Target, a DUF4158 domain-containing protein from Pseudomonas amygdali: MTQTWSEADVEDLWLLQPDEISLLPGRFDKSRLGFALQFKFRQVYGRYPEQLDEIASPVITGLAKQVGVDESTLSMYVFDSRQGQRHRKAIRHFLGYQLPTGKVNRPGFLGDSNL

Starting design, a 73-residue helical minibinder: QQEEEEEAEAREDEYIASFRLLFMLYQRMPPEGREILRRMRKKVRQALRQGDLVAFRRYRAILEAMLEFAERQ

This is the structural model for those sequences.
């Protein structure tokens, strides 16, 4: 069920941080908004969206404005398509490399704490 | 190959856990508590930028304690 989000909630939870914006497909890529939605949905709900109706309109509008694309570009974006799956893989890769690995450059300490 | 895939999945899950806690807290906390959550989100992201796993895990533990307290209310 889609939750209603205030403008402040969208800003706090859904809008991209500067380091996240650099991850997006280029600004002329029609999939830019779809990627951003999958990225933030994963962070908020802990899973990927399957259908557009799982995402509240204020979130779509806010992200579309932030990333500089028309909301209509979503009409051609299917979350569980080959393109959508490639994007999930890219997101997984990015998120998986945000944390220090168990095989850190320092002798053996942070890696041992991965347990 | 398989080990690298499992490590990436484990790191992704650990990354996501902190943000899920922030979301769950957002759903339970009154509006005046949202500034505290904004500060915690900033600290979590700072720890990630710095590669500071110790700080990242400490903030997650704090979020878990906050959620436990909120659930008692």
């Amino acid at each position: 069920m889609t939750q209603t989000w205030s403008e402040a909630d969208v800003e706090d939870l859904w809008l991209l941080q500067p380091d996240e914006i650099s991850l997006l497909p280029g600004r002329f890529d029609k999939s830019r908004l779809g990627f951003a939605l999958q990225f933030k949905f994963r962070q908020v709900y802990g899973r990927y969206p399957e259908q557009l109706d799982e995402i509240a309109s204020p979130v779509i509008t806010g992200l579309a404005k932030q990333v500089g694309v028309d909301e209509s570009t979503l009409s051609m974006y299917v979350f569980d398509s080959r393109q959508g799956q490639r994007h999930r893989k890219a997101i997984r890769h990015f998120l998986g490399y945000q944390l220090p690995t168990g095989k850190v450059n320092r002798p053996g300490f942070l890696g041992d704490s991965n347990l | 190959q398989q080990e690298e895939e499992e490590e990436a999945e484990a790191r992704e899950d650990e990354y996501i856990a902190s943000f899920r806690l922030l979301f769950m807290l957002y759903q339970r906390m009154p509006p005046e508590g949202r500034e505290i959550l904004r500060r915690m989100r900033k600290k979590v992201r700072q720890a990630l930028r710095q590669g500071d796993l110790v700080a990242f895990r400490r903030y997650r533990a704090i979020l878990e304690a906050m959620l436990e307290f909120a659930e008692r209310q």

The site considered here is mostly helical. On the target it includes an acidic stretch around Asp9 and Asp12, the segment from Arg42 to Tyr45, and the run from Arg92 to Thr101. All structures and outcomes below come from computation, not from measurement.

Each step mutates the working design, meaning the best binder so far. At first this is the starting design, which has no reliably modelled position on the target.

## Step 1: Position 48

Is the Leu48 to Met variant, altered in binder helix 2, predicted to bind more strongly or more weakly than the working design?

Result: Neither; it is about on par. One hydrophobic side chain replaces another, and neither version docks convincingly, so there are no contacts to compare. Leu48 stays.

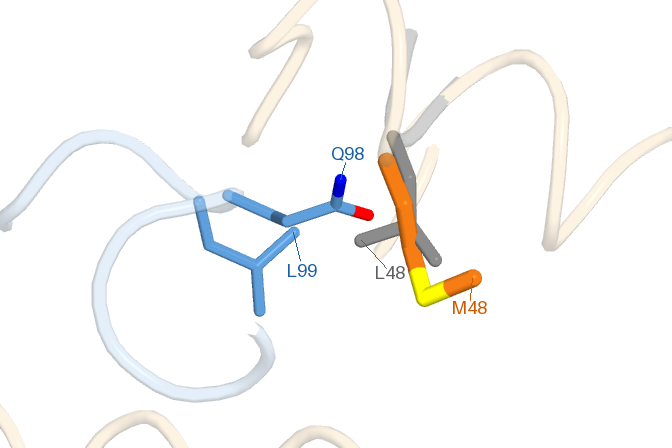
Leu48 to Met near target Gln98 and Leu99, with the old side chain gray, the new one orange and target residues blue. Only one of the repeated predictions is pictured each time, with dashes for its possible hydrogen bonds; a bond that most other predictions lack is treated as absent in the text.

## Step 2: Positions 11, 41 and 45

Is predicted binding diminished by combining Arg11 to Pro in helix 1 with Arg41 to His and Arg45 to Ile in helix 2?

Result: Yes, diminished. The docking stays uncertain. Proline can disrupt a helix, and losing three positive charges may matter beside an acidic surface, but these effects cannot be separated. All three arginines stay.

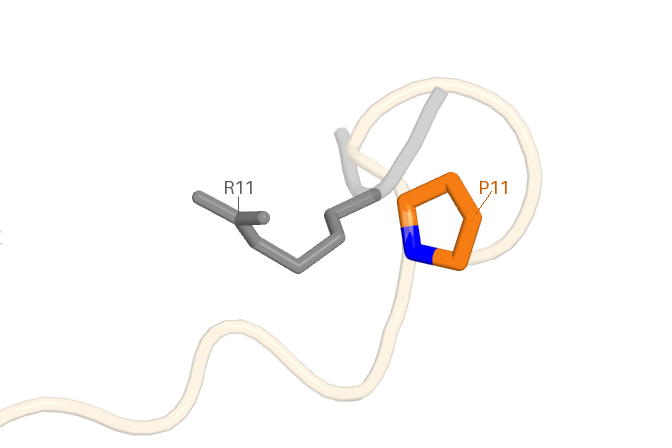
Arg11 to Pro, with the old binder overlaid on the new pose and no target residue close enough to draw.

## Step 3: Position 50

Predict the consequence of Gln50 to Ala, in helix 2, for target engagement.

Result: Probably no change. Alanine suits a helix, but the binder still has no dependable placement. The mutation is dropped.

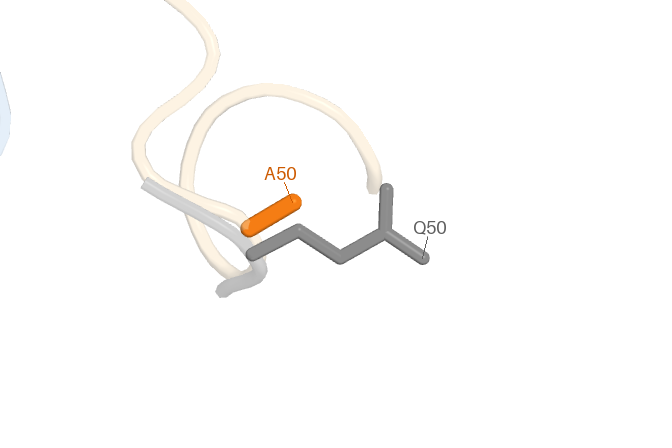
Gln50 to Ala, with no target residue near enough to show.

## Step 4: Position 26

Is Tyr26 to Met, in helix 1, a predicted improvement over the working design?

Result: Yes, an improvement. The binder now has a credible pose, with Met26 resting against target Leu13. A slender, flexible hydrophobic chain may fit beside that leucine more easily than a rigid ring. Met26 is carried forward.

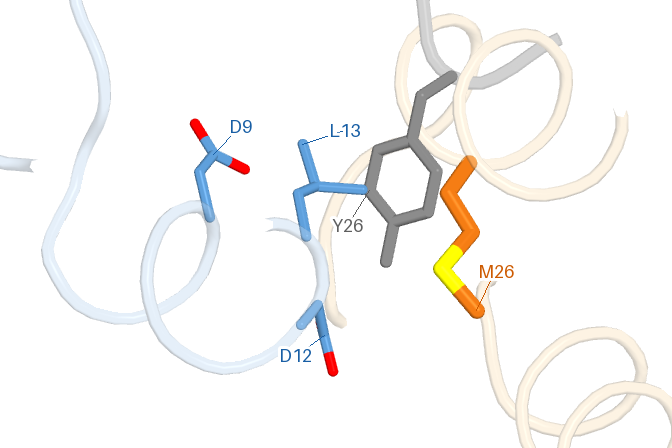
Tyr26 to Met beside target Asp9, Asp12 and Leu13.

## Step 5: Position 50

With Met26 in place, how would you rate Gln50 to Ala for predicted binding?

Result: Neutral, most likely. Neither side chain makes lasting contact with the target from this helix 2 position, so shortening it plausibly costs nothing. Gln50 stays.

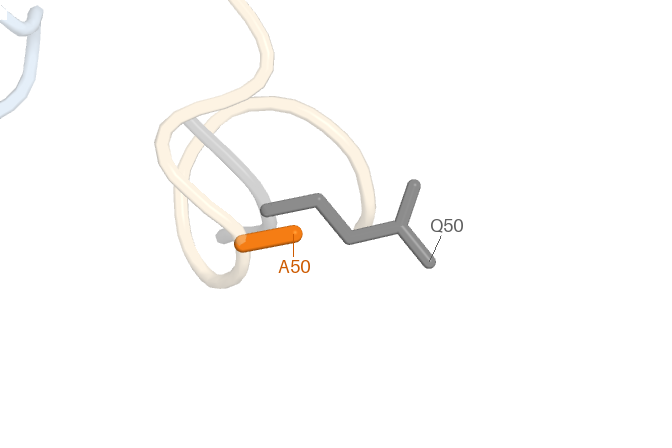
Gln50 to Ala in the Met26 design, with no target residue within drawing range.

## Step 6: Position 14

True or false: Glu14 to Gln, in helix 1, is predicted to favor binding.

Result: False; binding looks unaffected. Glu14 lies against target Leu99, whereas the uncharged glutamine keeps no consistent contact. Neither the charge nor that contact appears to matter much here. Glu14 stays.

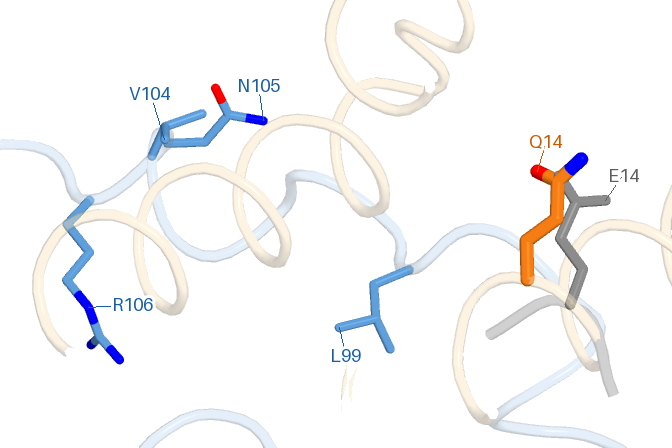
Glu14 to Gln near target Leu99, Val104, Asn105 and Arg106.

## Step 7: Position 20

Is the Arg20 to Gly variant, altered in helix 1, expected to be a stronger or weaker binder?

Result: Much weaker. Arg20 hydrogen-bonds to the backbone of target Val44 and lies along target Tyr45. With glycine, the binder no longer docks reliably. Glycine removes this likely anchor and may also loosen the helix. Arg20 stays.

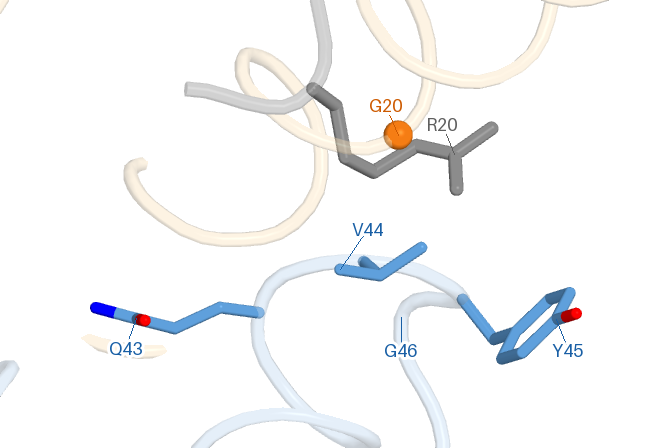
Arg20 to Gly by target Gln43, Val44, Tyr45 and Gly46.

## Step 8: Position 38

Does Arg38 to Lys, in helix 2, diminish predicted binding?

Result: No, it is about the same. Arg38 forms a salt bridge with target Asp12; lysine preserves the bridge and also packs against that aspartate. Either long, positive side chain seems to serve. Arg38 stays.

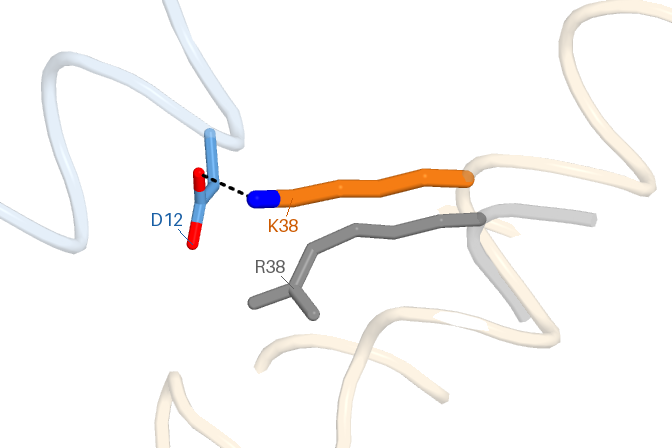
Arg38 to Lys next to target Asp12.

## Step 9: Position 23

Predict how Phe23 to Val, in helix 1, affects target engagement.

Result: Probably much stronger engagement. Both side chains touch the same hydrophobic patch, target Trp5, Leu13 and Val44, but with valine the binder shifts. Binder Phe19 now meets target Leu13 and Gln43, and binder Tyr15 hydrogen-bonds to that glutamine. Binder Glu14, Tyr15 and Leu53 lose contact with target Leu99, Gln98 and Pro100, respectively.

The smaller side chain may let helix 1 settle more snugly while keeping the patch covered. Val23 is carried forward.

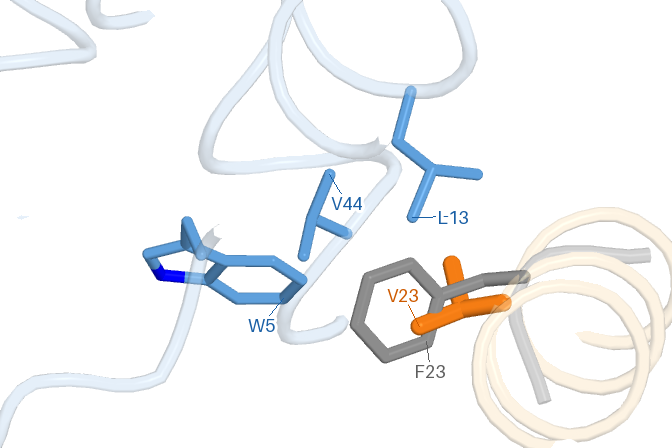
Phe23 to Val among target Trp5, Leu13 and Val44, with the old binder overlaid on the new pose.

## Step 10: Positions 9, 12 and 38

Is the combination of Glu9 to Gln and Glu12 to Met in helix 1, with Arg38 to Met in helix 2, a predicted improvement?

Result: No, it is a large setback. Binder Glu12 forms salt bridges with target Arg42 and Arg92, and binder Arg38 with target Asp12. The methionines still pack at these spots but cannot pair with charges. Binder Glu9 leans on target Arg92, which glutamine only grazes.

New contacts elsewhere, including a salt bridge from binder Arg41 to target Glu20, do not compensate. Lost charge pairing is a likely cause, though no single mutation can be blamed. None is kept.

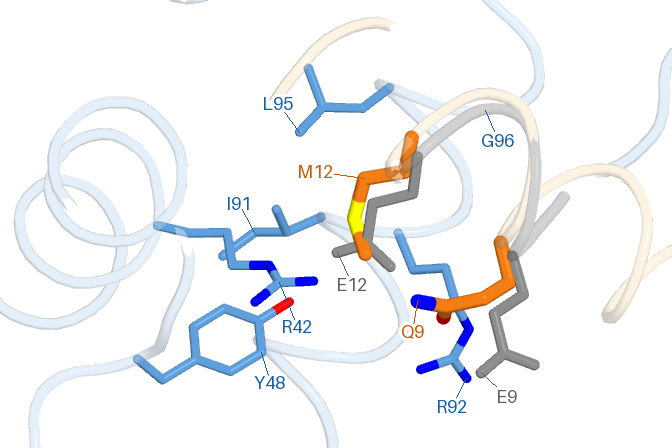
Glu12 to Met and Glu9 to Gln near target Arg42, Arg92 and Leu95.

## Step 11: Position 26

Rate Met26 to Phe, in helix 1, for its effect on predicted binding.

Result: Harmful, most likely. Both residues pack against target Asp12 and Leu13, but with phenylalanine, binder Arg45 loses its packing against target Glu20. Tyrosine also fares worse than methionine here, which suggests that an aromatic ring fits poorly. Met26 stays.

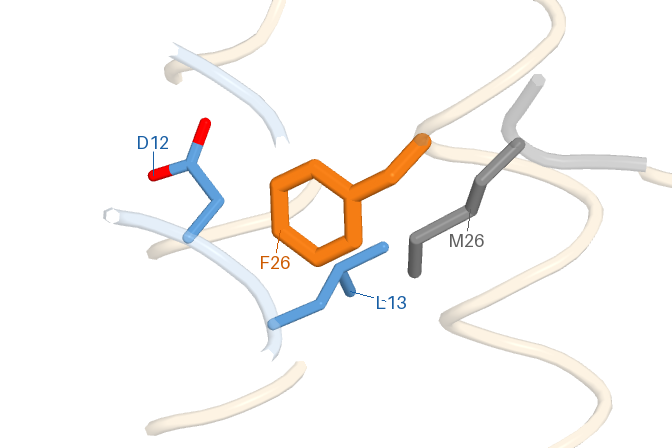
Met26 to Phe against target Asp12 and Leu13.

## Step 12: Position 20

True or false: Arg20 to Asn, in helix 1, would favor binding in the prediction.

Result: False; it would disfavor it. Arginine now hydrogen-bonds to the backbone of target Val44 and Tyr45 and packs against the tyrosine. Asparagine only brushes target Gln43, Val44 and Gly46, and a new hydrogen bond from binder Gln27 to target Gln3 does not make up the loss. Together with the glycine result, this suggests the position needs reach as well as hydrogen-bond donors. Arg20 stays.

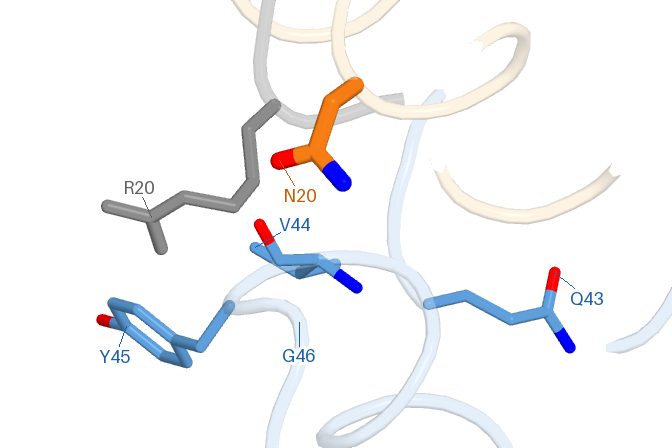
Arg20 to Asn alongside target Gln43, Val44, Tyr45 and Gly46.

## Step 13: Position 27

Is the Gln27 to Arg variant, altered in helix 1, modelled as a stronger or weaker binder?

Result: Neither; the two are about level. Gln27 rests on target Trp5. Arginine keeps that contact and adds packing on target Leu13, hydrogen bonds to target Gln3 and the Thr4 backbone, and a salt bridge with target Asp9. The contacts do not explain why this brings no gain. Gln27 stays.

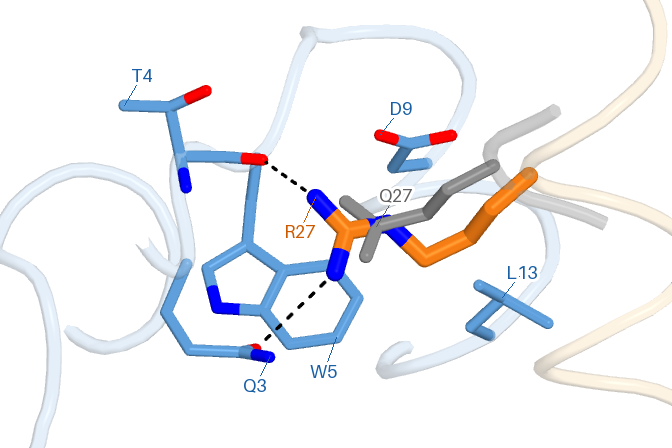
Gln27 to Arg amid target Gln3, Thr4, Trp5, Asp9 and Leu13.

## Step 14: Position 41

Is computed binding diminished by Arg41 to Lys, in helix 2?

Result: No; it is enhanced. Both residues hydrogen-bond to the backbone of target Asp12, so the visible differences lie elsewhere. Binder Tyr15 gains contact with target Leu99, binder Leu48 with target Pro100, and binder Gln27 hydrogen-bonds to target Gln3. Lysine's smaller tip may allow a closer overall fit. Lys41 is carried forward.

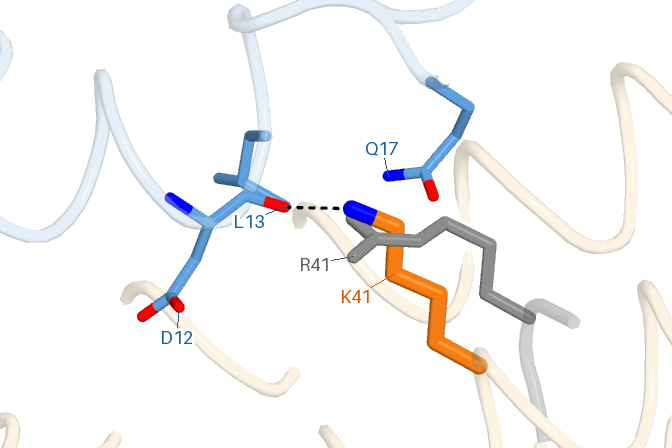
Arg41 to Lys near target Asp12, Leu13 and Gln17.

## Step 15: Position 34

What would you predict for target engagement after Arg34 to Tyr, in helix 2?

Result: Probably far weaker engagement. Arg34 forms salt bridges with both Asp9 and Asp12 of the target. With tyrosine, the binder's placement becomes uncertain. A neutral ring cannot balance two neighboring carboxylates, so the positive charge probably helps hold the binder in place. Arg34 stays.

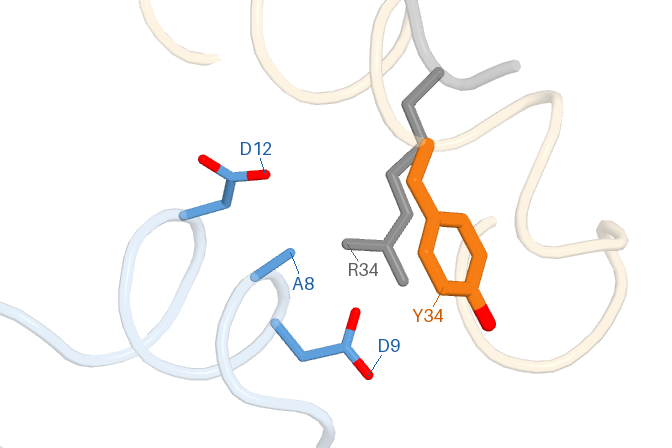
Arg34 to Tyr by target Ala8, Asp9 and Asp12.

## Step 16: Position 2

Is Gln2 to Met, at the start of helix 1, expected to improve on the working design?

Result: No, it is on par. Neither residue stays in touch with the target, so the added hydrophobicity has no apparent partner. Elsewhere, binder Arg34 replaces binder Pro31 against target Ala8, and binder Arg49 meets target Asp19. Gln2 stays.

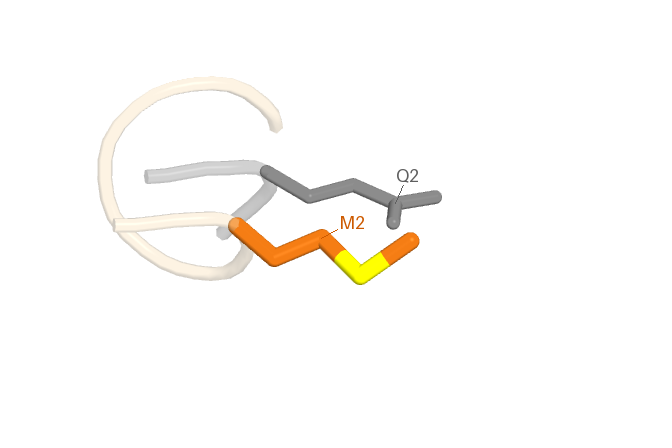
Gln2 to Met, with no target residue close enough to appear.

## Step 17: Positions 42, 48 and 50

Rate Lys42 to Ala, Leu48 to Ala and Gln50 to Ala, made together in helix 2, for predicted binding.

Result: Beneficial, most likely. Only position 48 steadily touches the target: leucine packs on target Leu99 and Pro100, alanine on target Gln98 and Leu99. Binder Arg11 gains contact with target Leu99, and binder Ile16 with target Leu95. Meanwhile, binder Tyr15 lets go of target Gln43, and binder Ala8 of target Gly96.

The alanines may steady the helix or make room near the target's Leu99 loop. Gln50 to Ala alone is neutral in earlier designs, but the gain cannot be assigned to any one mutation. All three are carried forward.

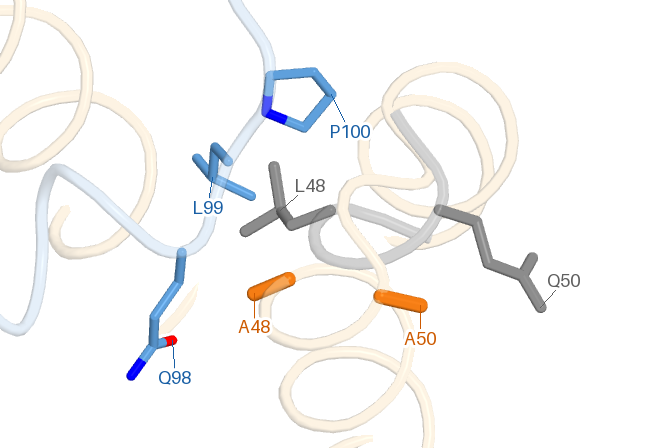
Leu48 to Ala and Gln50 to Ala, shown with target Gln98, Leu99 and Pro100.

## Step 18: Position 15

True or false: Tyr15 to His, in helix 1, is expected to favor binding.

Result: False; it is expected to weaken it. Histidine keeps tyrosine's packing on target Leu95 and adds a hydrogen bond to that residue's backbone. However, binder Ile16 loses the same leucine, and binder Ala48 loses target Gln98. The larger, less polar tyrosine may better support packing in this region. Tyr15 stays.

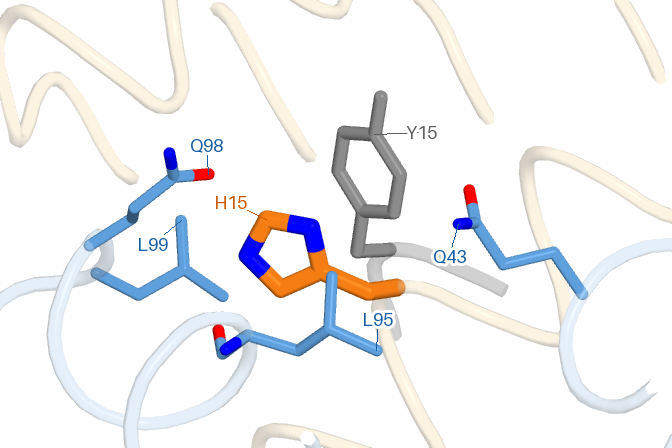
Tyr15 to His near target Gln43, Leu95, Gln98 and Leu99.

## The best design

The best design overall comes from step 17 and carries Val23, Met26, Lys41, Ala42, Ala48 and Ala50. Its interface is modelled with confidence, and its predicted binding is far better than that of the starting design.

Final sequence: QQEEEEEAEAREDEYIASFRLLVMLMQRMPPEGREILRRMKAKVRQAARAGDLVAFRRYRAILEAMLEFAERQ

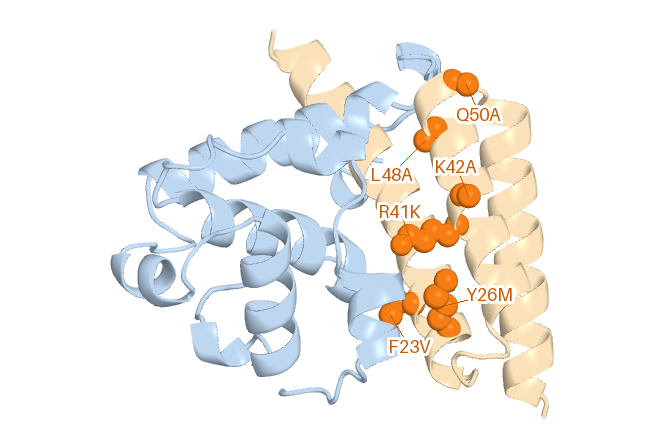
The whole final complex, with the target pale blue, the binder pale orange and side chains that differ from the start as orange spheres.

## What this target wants

The predictions favor modestly sized hydrophobic side chains over target Trp5, Leu13 and Val44: valine at binder position 23 and methionine at 26. Aromatic rings fare worse at both, although binder Phe19 lies on the same patch and Tyr15 does better than histidine against target Leu95.

Around this core, they favor long, charged side chains. Binder Arg20 reaches the backbone of target Val44 and Tyr45, and binder Arg34 pairs with target Asp9 and Asp12. Arginine or lysine serves at binder position 38, while lysine is preferred at 41. Binder Glu12 pairs with target Arg42, and binder Arg45 and Arg49 with target Asp19, though these residues are never tested singly. Alanines at binder positions 42, 48 and 50 are favored as a set.

The predictions argue against shortening binder Arg20, putting a neutral ring at 34, or removing the charges at 9, 12 and 38 together. The substitutions tried at 2, 14 and 27 make little difference, and extra contacts alone do not ensure better predicted binding.